# Side-chain replacements in a minibinder against an Enterococcus PRC-barrel domain-containing protein

Target, a PRC-barrel domain-containing protein from Enterococcus (possibly one domain of it): MIETDYSYSNQLLELYSKDIDDYGSESFSLGYILQDLGSFILFMSISETGTLDSIQIRSKKYLVKIIDDSAYIRMYEFFVSYNKINKSFDNYDLGSIINLEKIKTIDDLLTNNLVLKKSVTVIHSNDESVFTGKINLLDSKKLVLSIIDYESITKTNKKTINIDDLICIDIVSVENFLLDKYIETNHL

Starting minibinder, 64 residues: KILSRLAEILREVVRRAPPGASEREIRAEAEARQFRALREEYGMGPGNADHHIRVFFRYVQRFQ

This is the structural model for those sequences.
């Protein structure tokens, strides 16, 4: 099913992506489209146990198909509902960080990460590699990221990333929240 | 490219999976092979290798 409108209020979706080399079109991410941002969407990704995993800015260039009903979706709707009833869906209240009423552009979202020094995880089309770190500089065309080295958990190199080259960027995630807490606690 | 290599490994594991293998079993095999590939072919440290694999599977949550 091909969609030209990314308005999917409160629907759990299978979001099918094409990688640079094509993952075979059978792979998908499970989650909610929170907002259409033009060339990007804001997407809340759900973990394999039906909990909040991340909030992502995803490039529309790499989306090939969206499915809004399947046996898999129906099972995960139950998982999500069960976790919400038991107050286990979003243990760190990360979903409340984003105020959708104030968000108009990806710059609004990324500025928040820059100002609050919250780590992001970037997938970049040029390298098809993963970079986690903190935004040092942001303008309408690019961001500069201080990359965290997972061997030492220290900032190492800076990398300039063109926004047009982004495949996906996690602006909130459980993993990055915990990483930031660890870094803060240990004065890294 | 690293993520393409991880995808290649996953596709091969899926294709060769015995009948009845669960997604968890397939993922565990793929992660083991991906880890070795990142360590051996890319000279990546274990922390960085594990991080790449975790992020890859957040992007690819179902694979059959």

The site consists mostly of target strands and loops. The binder's N-terminus and first helix lie against target Asp127 through Val130. Its third helix crosses target Ile123, Val130 and Thr132 and reaches acidic residues including Glu151, Asp170 and Glu175. Its C-terminal loop runs along target Phe28, near Tyr72.

All structures and effects on binding are computed rather than measured, with each outcome reflecting how a structure prediction model rates the interface.

## The helices and the flanking loop

The first variant, His51Gln, is level with the starting design by the score. In the third helix, His51 rests against target Val130, Thr132 and Tyr150 and hydrogen-bonds to Thr132 and Glu175. Glutamine keeps the Thr132 bond and the Tyr150 contact, which suggests that an amide can cover the ring's useful roles. The starting design remains the baseline, the best design so far, from which each variant is made.

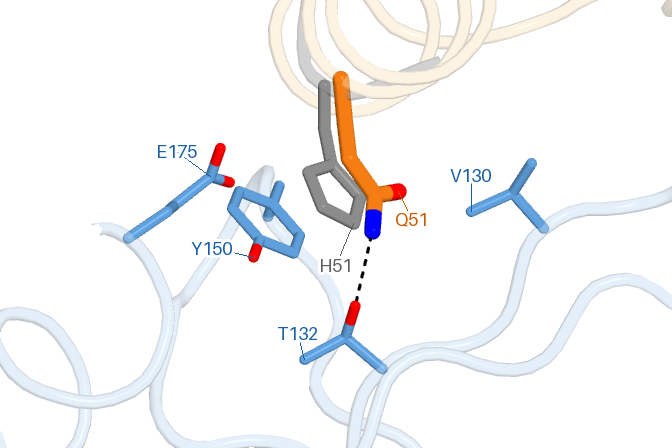
His51Gln near target Val130, Thr132, Tyr150 and Glu175, with the old side chain in gray, the new one in orange and target residues in blue. These views use one predicted model apiece and draw its polar contacts as dashes; the description keeps to bonds found in a majority of the models.

Leu3Met + Arg62Leu leaves predicted affinity about the same. In the first helix, methionine retains leucine's contacts with target Glu128 and Val130 but loses Ile123 and Ser129. In the loop, Leu62 gives up arginine's hold on target Phe28 and Tyr72. New contacts elsewhere, including a backbone bond from binder Ile2 to target Asp127, may offset these losses. Neither replacement is kept.

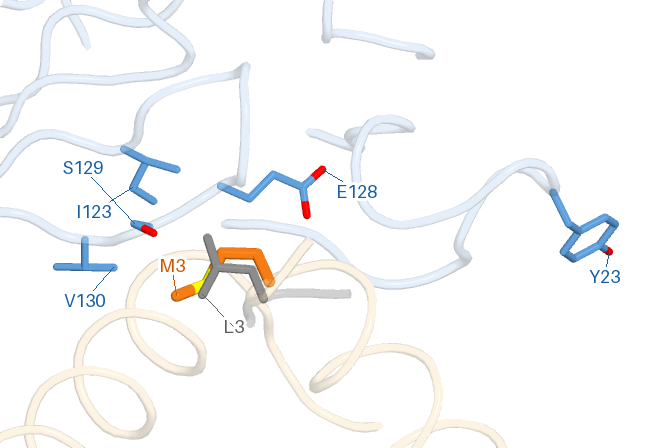
Leu3Met beside target Ile123, Glu128, Ser129 and Val130.

Glu23Arg + Arg62His comes out ahead in the prediction. Glu23, in the second helix, has no consistent partner, whereas Arg23 hydrogen-bonds to target Tyr76. His62 keeps the backbone bond to target Phe28, nestles among Phe28, Leu30, Tyr72 and Tyr76, and hydrogen-bonds to Tyr72 and the Ile46 backbone. A compact polar ring plausibly suits this aromatic pocket, although the variant does not separate the two contributions. Both replacements enter the baseline.

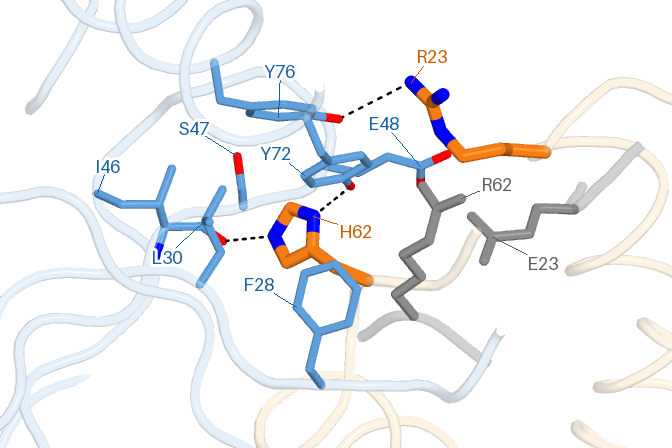
Glu23Arg + Arg62His with target Phe28, Leu30, Ile46, Tyr72 and Tyr76.

His52Tyr makes no appreciable difference to the score and is set aside. His52, in the third helix, touches target Val130. Tyrosine also reaches Ser129 and hydrogen-bonds to the Val130 backbone, so added contacts do not necessarily raise predicted affinity.

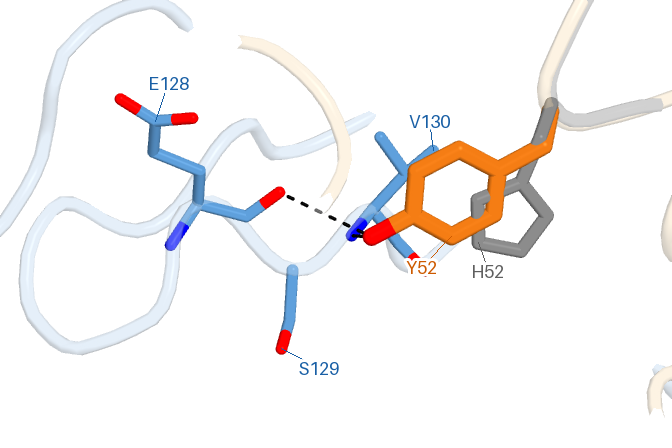
His52Tyr next to target Glu128, Ser129 and Val130.

With Val13Ala, predicted affinity is higher, and the replacement is carried forward. Neither side chain at this first-helix position has a lasting contact with the target, so its contacts do not explain the gain. Alanine favors helices more than branched valine does, making an effect on the binder's own fold one possibility.

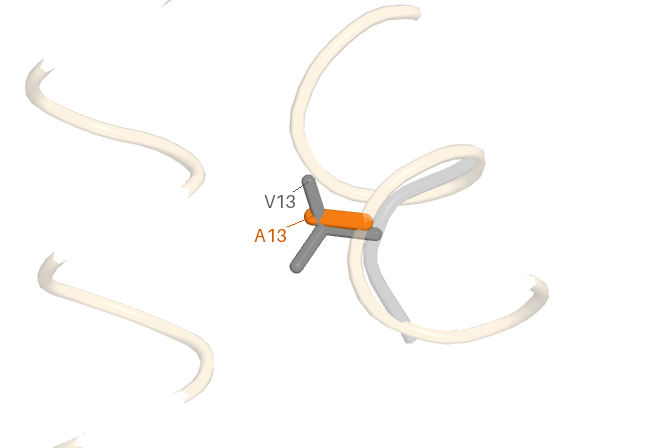
Val13Ala, with no target residue close enough to be drawn.

## The loop beside target Phe28

Phe63Ile is inferior to the baseline by the score. Phe63 lies against target Ser27, while isoleucine only grazes Glu26 and Tyr72. The hydrogen bond from binder Arg23 to target Tyr76 also disappears, as does a salt bridge that the baseline now forms between binder Lys1 and target Asp19. The flat ring may help seat the loop, and it is retained.

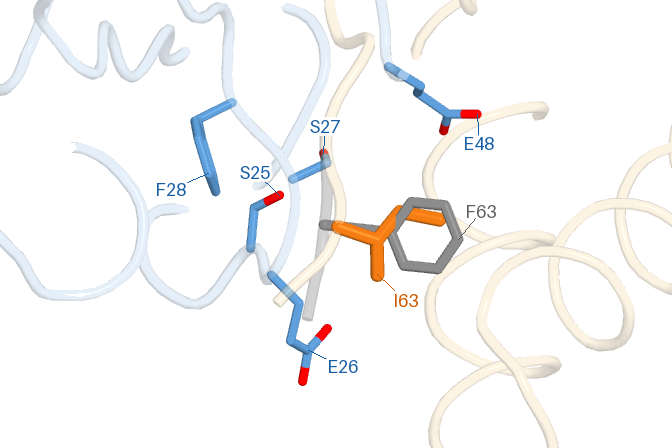
Phe63Ile alongside target Glu26, Ser27 and Phe28.

The His62Val variant is expected to be a much weaker binder. Valine preserves the backbone bond to target Phe28 and still touches Phe28 and Tyr72. It no longer reaches target Leu30 or Tyr76, and its short, nonpolar side chain cannot make histidine's hydrogen bonds to Ile46 and Tyr72. Lost bulk, lost polarity or both could account for the drop.

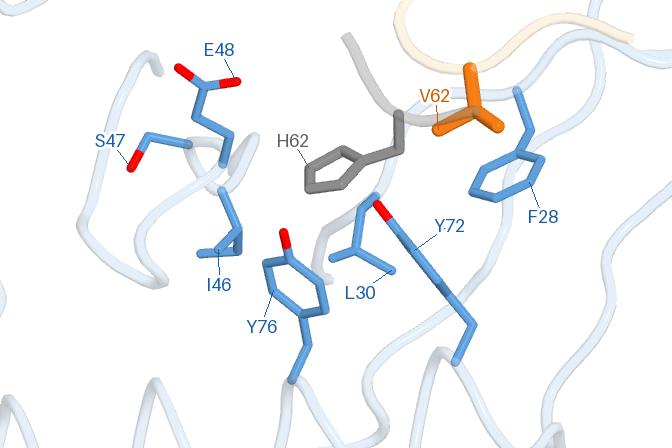
His62Val among target Phe28, Leu30, Ile46, Tyr72 and Tyr76.

His62Leu falls far behind the baseline in the prediction. Although larger than valine, leucine keeps the same contacts with target Phe28 and Tyr72 and recovers none of the others. Extra hydrocarbon therefore seems a poor substitute for a flat ring that can hydrogen-bond. The earlier neutral variant containing Leu62 is compared with an arginine baseline, which makes fewer contacts here. His62 stays.

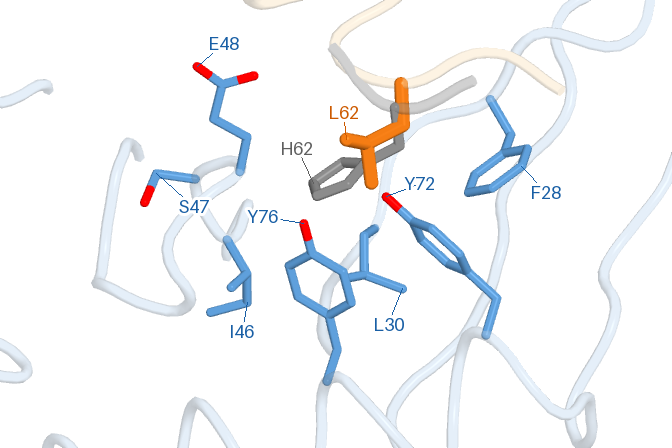
His62Leu with target Phe28, Leu30, Ile46, Tyr72 and Tyr76.

## The surface around target Ile123

Predicted affinity is far lower for Arg54Ile + Tyr59Arg, both in the third helix. Ile54 still touches target Glu175 but cannot form arginine's salt bridge with it. Tyr59 lies against target Ser17, Ile20, Arg58, Ile123 and Cys168. Arg59 keeps the hydrogen bond to Ser17 and gains a salt bridge to target Asp19, but loses Ile20 and brings positive charge close to target Arg58. The missing Glu175 bridge and this repulsion are both plausible causes, and the pair is discarded.

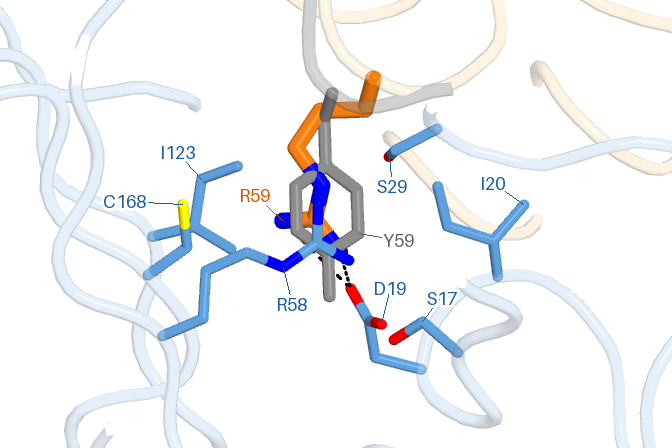
Tyr59Arg near target Ser17, Asp19, Ile20, Arg58 and Ile123.

Leu3Tyr comes out behind in the prediction, so leucine remains. Tyrosine maintains contact with target Ile123, Glu128 and Val130 but loses Ile20, and the salt bridge from binder Lys1 to target Asp19 goes as well. A new bridge from binder Arg11 to target Asp21 apparently does not compensate. The bulky, rigid ring may fit this patch less well than leucine or methionine.

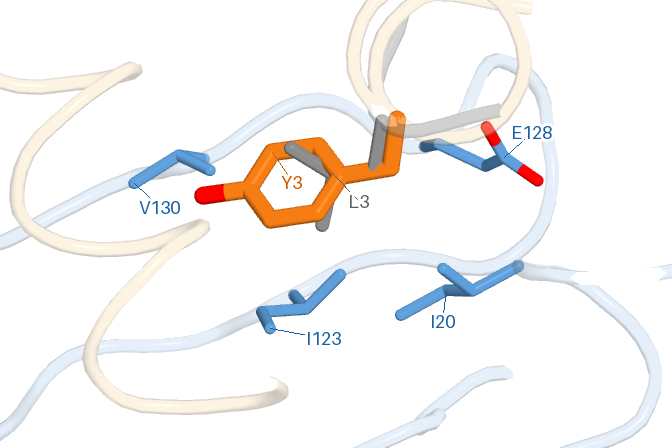
Leu3Tyr beside target Ile20, Ile123, Glu128 and Val130.

## The acidic edges of the site

Gln64Arg is superior by the score and joins the baseline. The terminal glutamine touches only target Tyr72. Arginine instead forms a salt bridge with target Glu14, a hydrogen bond to Tyr16 and a backbone bond with Glu26, while lying against Glu26 and Phe28. Its length and positive charge probably help fasten the end of the loop to this acidic edge.

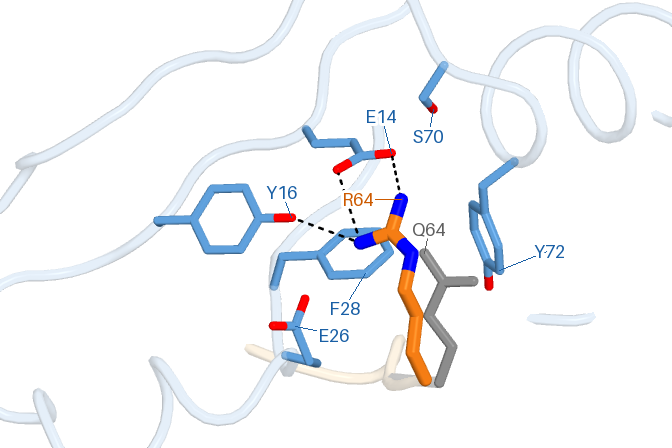
Gln64Arg with target Glu14, Tyr16, Glu26, Phe28 and Tyr72.

For Asn48Leu + His51Phe, predicted affinity is much lower. Early in the third helix, Asn48 hydrogen-bonds to target Asp149, Glu151 and the Tyr150 backbone, whereas leucine finds no regular partner. Phe51 covers target Val130, Thr132 and Tyr150 but lacks the Thr132 hydrogen bond that histidine and glutamine both provide. This edge appears to favor polar side chains, though the penalty cannot be assigned to either replacement alone. Neither is adopted.

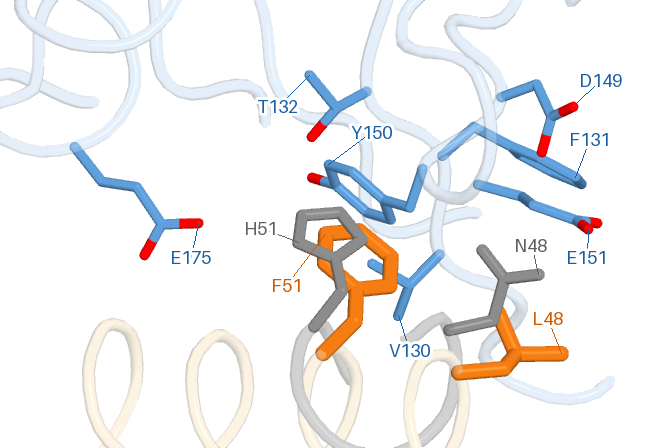
Asn48Leu + His51Phe near target Thr132, Asp149, Tyr150 and Glu151.

## The third helix and the chain ends

The Gln61Pro variant is expected to be a stronger binder and becomes the baseline. In the loop, Gln61 touches target Ser47 and hydrogen-bonds to Asp53 and the Glu48 backbone. Proline merely brushes target Phe28, Ser29 and nearby residues, so its own contacts do not account for the result. Its ring restricts the backbone and may hold the loop in a suitable shape, and binder Tyr59 gains a backbone hydrogen bond to target Arg58.

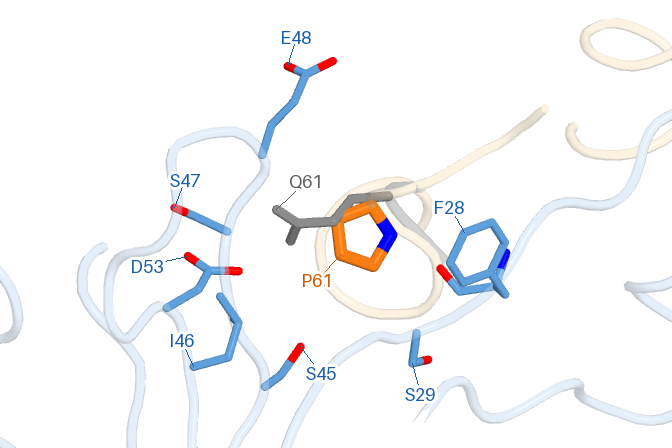
Gln61Pro among target Phe28, Ser29, Ser47, Glu48 and Asp53.

Tyr59Phe roughly ties with the baseline in the prediction and is not kept. Phenylalanine loses the hydrogen bond to target Ser17 and the contact with Ile167, yet still lies against target Ser17, Ile20, Arg58, Ile123 and Cys168. The aromatic ring thus appears to matter more than its hydroxyl group.

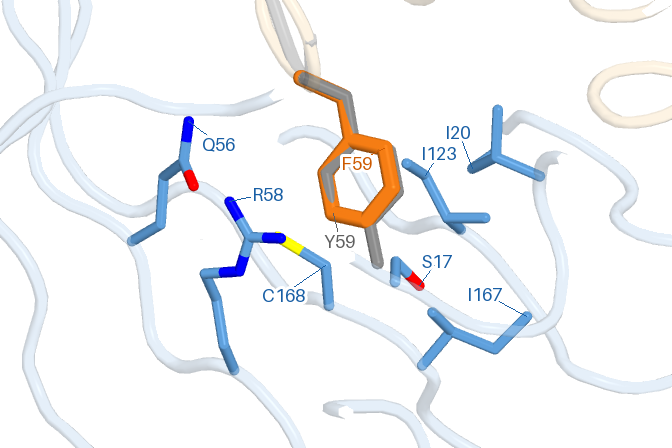
Tyr59Phe beside target Ser17, Ile20, Arg58, Ile123, Ile167 and Cys168.

Lys1Gly + His62Arg is far inferior by the score and is dropped. Glycine removes the salt bridge to target Asp19 and leaves only faint contact with Asp127 and Glu128. Arg62 reproduces histidine's pocket contacts and adds a hydrogen bond to the backbone of target Ser47. The visible losses point toward the N-terminus, but a cost of fitting flexible arginine into the pocket cannot be excluded.

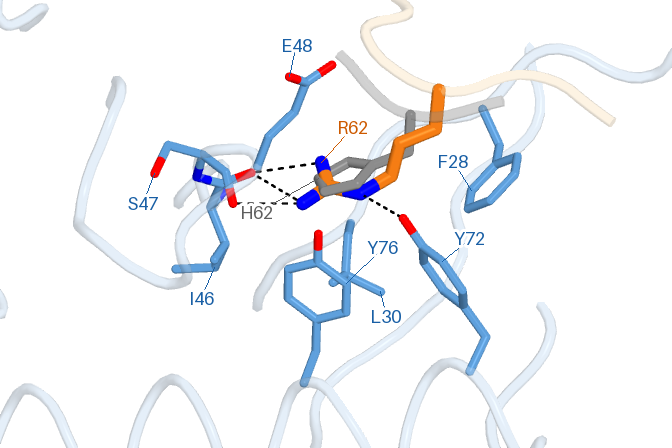
His62Arg with target Phe28, Leu30, Ile46, Ser47, Tyr72 and Tyr76.

His62Arg + Arg64Asn comes out far behind in the prediction. Here Arg62 loses most pocket contacts, keeps touching target Phe28 and takes over the salt bridge to Glu14. Asn64 touches only target Glu48, giving up the bonds to Glu14, Tyr16 and Glu26. Backbone bonds from the binder's N-terminus to target Asp127 and Glu128 also vanish, suggesting that the two replacements together shift the whole binder. The baseline is unchanged.

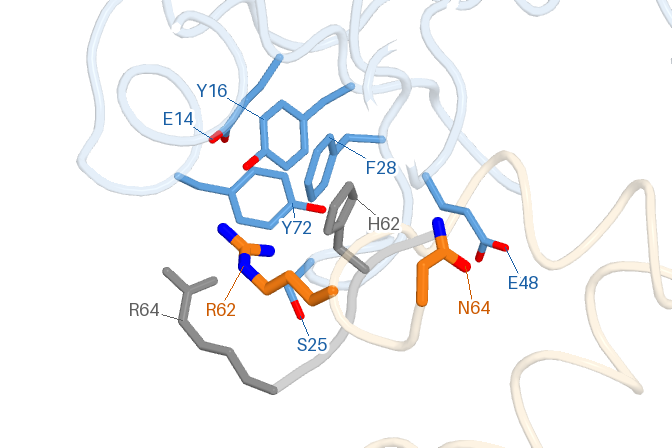
His62Arg + Arg64Asn, with the old binder laid onto the new pose, near target Glu14, Tyr16, Phe28, Glu48 and Tyr72.

With His52Val, predicted affinity is essentially unchanged, and histidine stays. Both side chains rest against target Val130. Together with the tyrosine variant, this suggests that binder position 52 supplies a simple contact that quite different side chains can make.

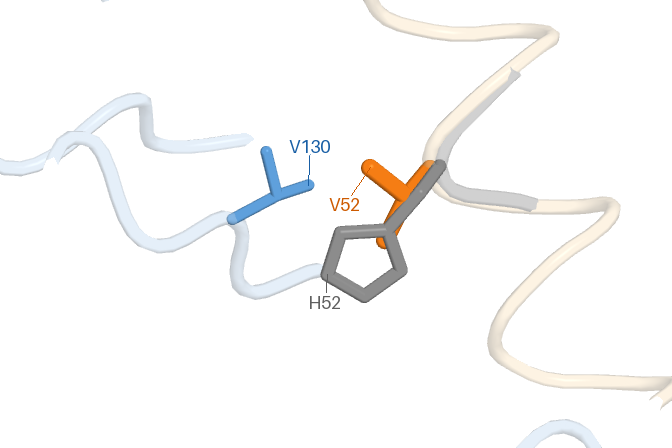
His52Val next to target Val130.

## The interface as a whole

The best design carries Val13Ala + Glu23Arg + Gln61Pro + Arg62His + Gln64Arg. Its predicted affinity is far higher than that of the starting design, and its interface is modelled with confidence.

Final sequence: KILSRLAEILREAVRRAPPGASRREIRAEAEARQFRALREEYGMGPGNADHHIRVFFRYVPHFR

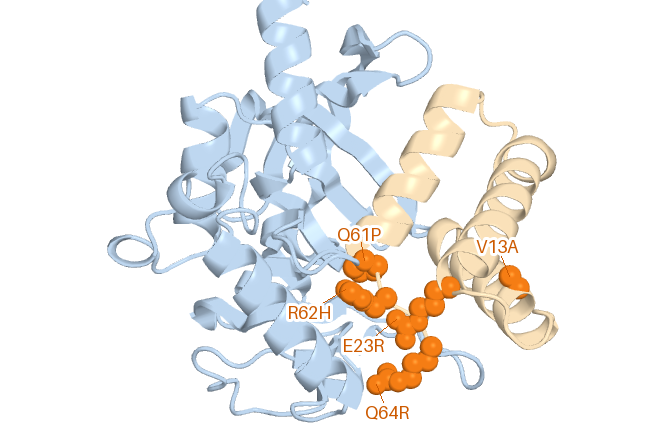
The final complex, with the target in pale blue, the binder in pale orange and side chains that differ from the start as orange spheres.

The predictions favor a C-terminal loop whose backbone pairs with target Glu26 and Phe28. Binder position 62 does best with histidine, which offers both ring packing and hydrogen bonds in the pocket lined by target Phe28, Leu30, Tyr72 and Tyr76. Around it, the preferred binder residues are proline at 61, phenylalanine at 63 and, at 64, an arginine that reaches target Glu14.

Along the third helix, the favored design places an aromatic ring at 59 against target Ile20 and Ile123, hydrogen-bonding side chains at 48 and 51, and arginines at 54 and 58 facing the acidic patch of target Asp170 and Glu175. Binder Lys1 and Leu3 hold the N-terminal end, and alanine is preferred to valine at 13, away from the interface. Position 52 is tolerant. Support for binder positions 1, 23, 48 and 54 comes from paired replacements, and for 58 from contacts alone.

The predictions disfavor aliphatic side chains in place of His62 or Phe63, and tyrosine at binder position 3. They also go against combinations that strip polar or positive groups from the target's acidic edges, return arginine to position 62, or bring positive charge next to target Arg58.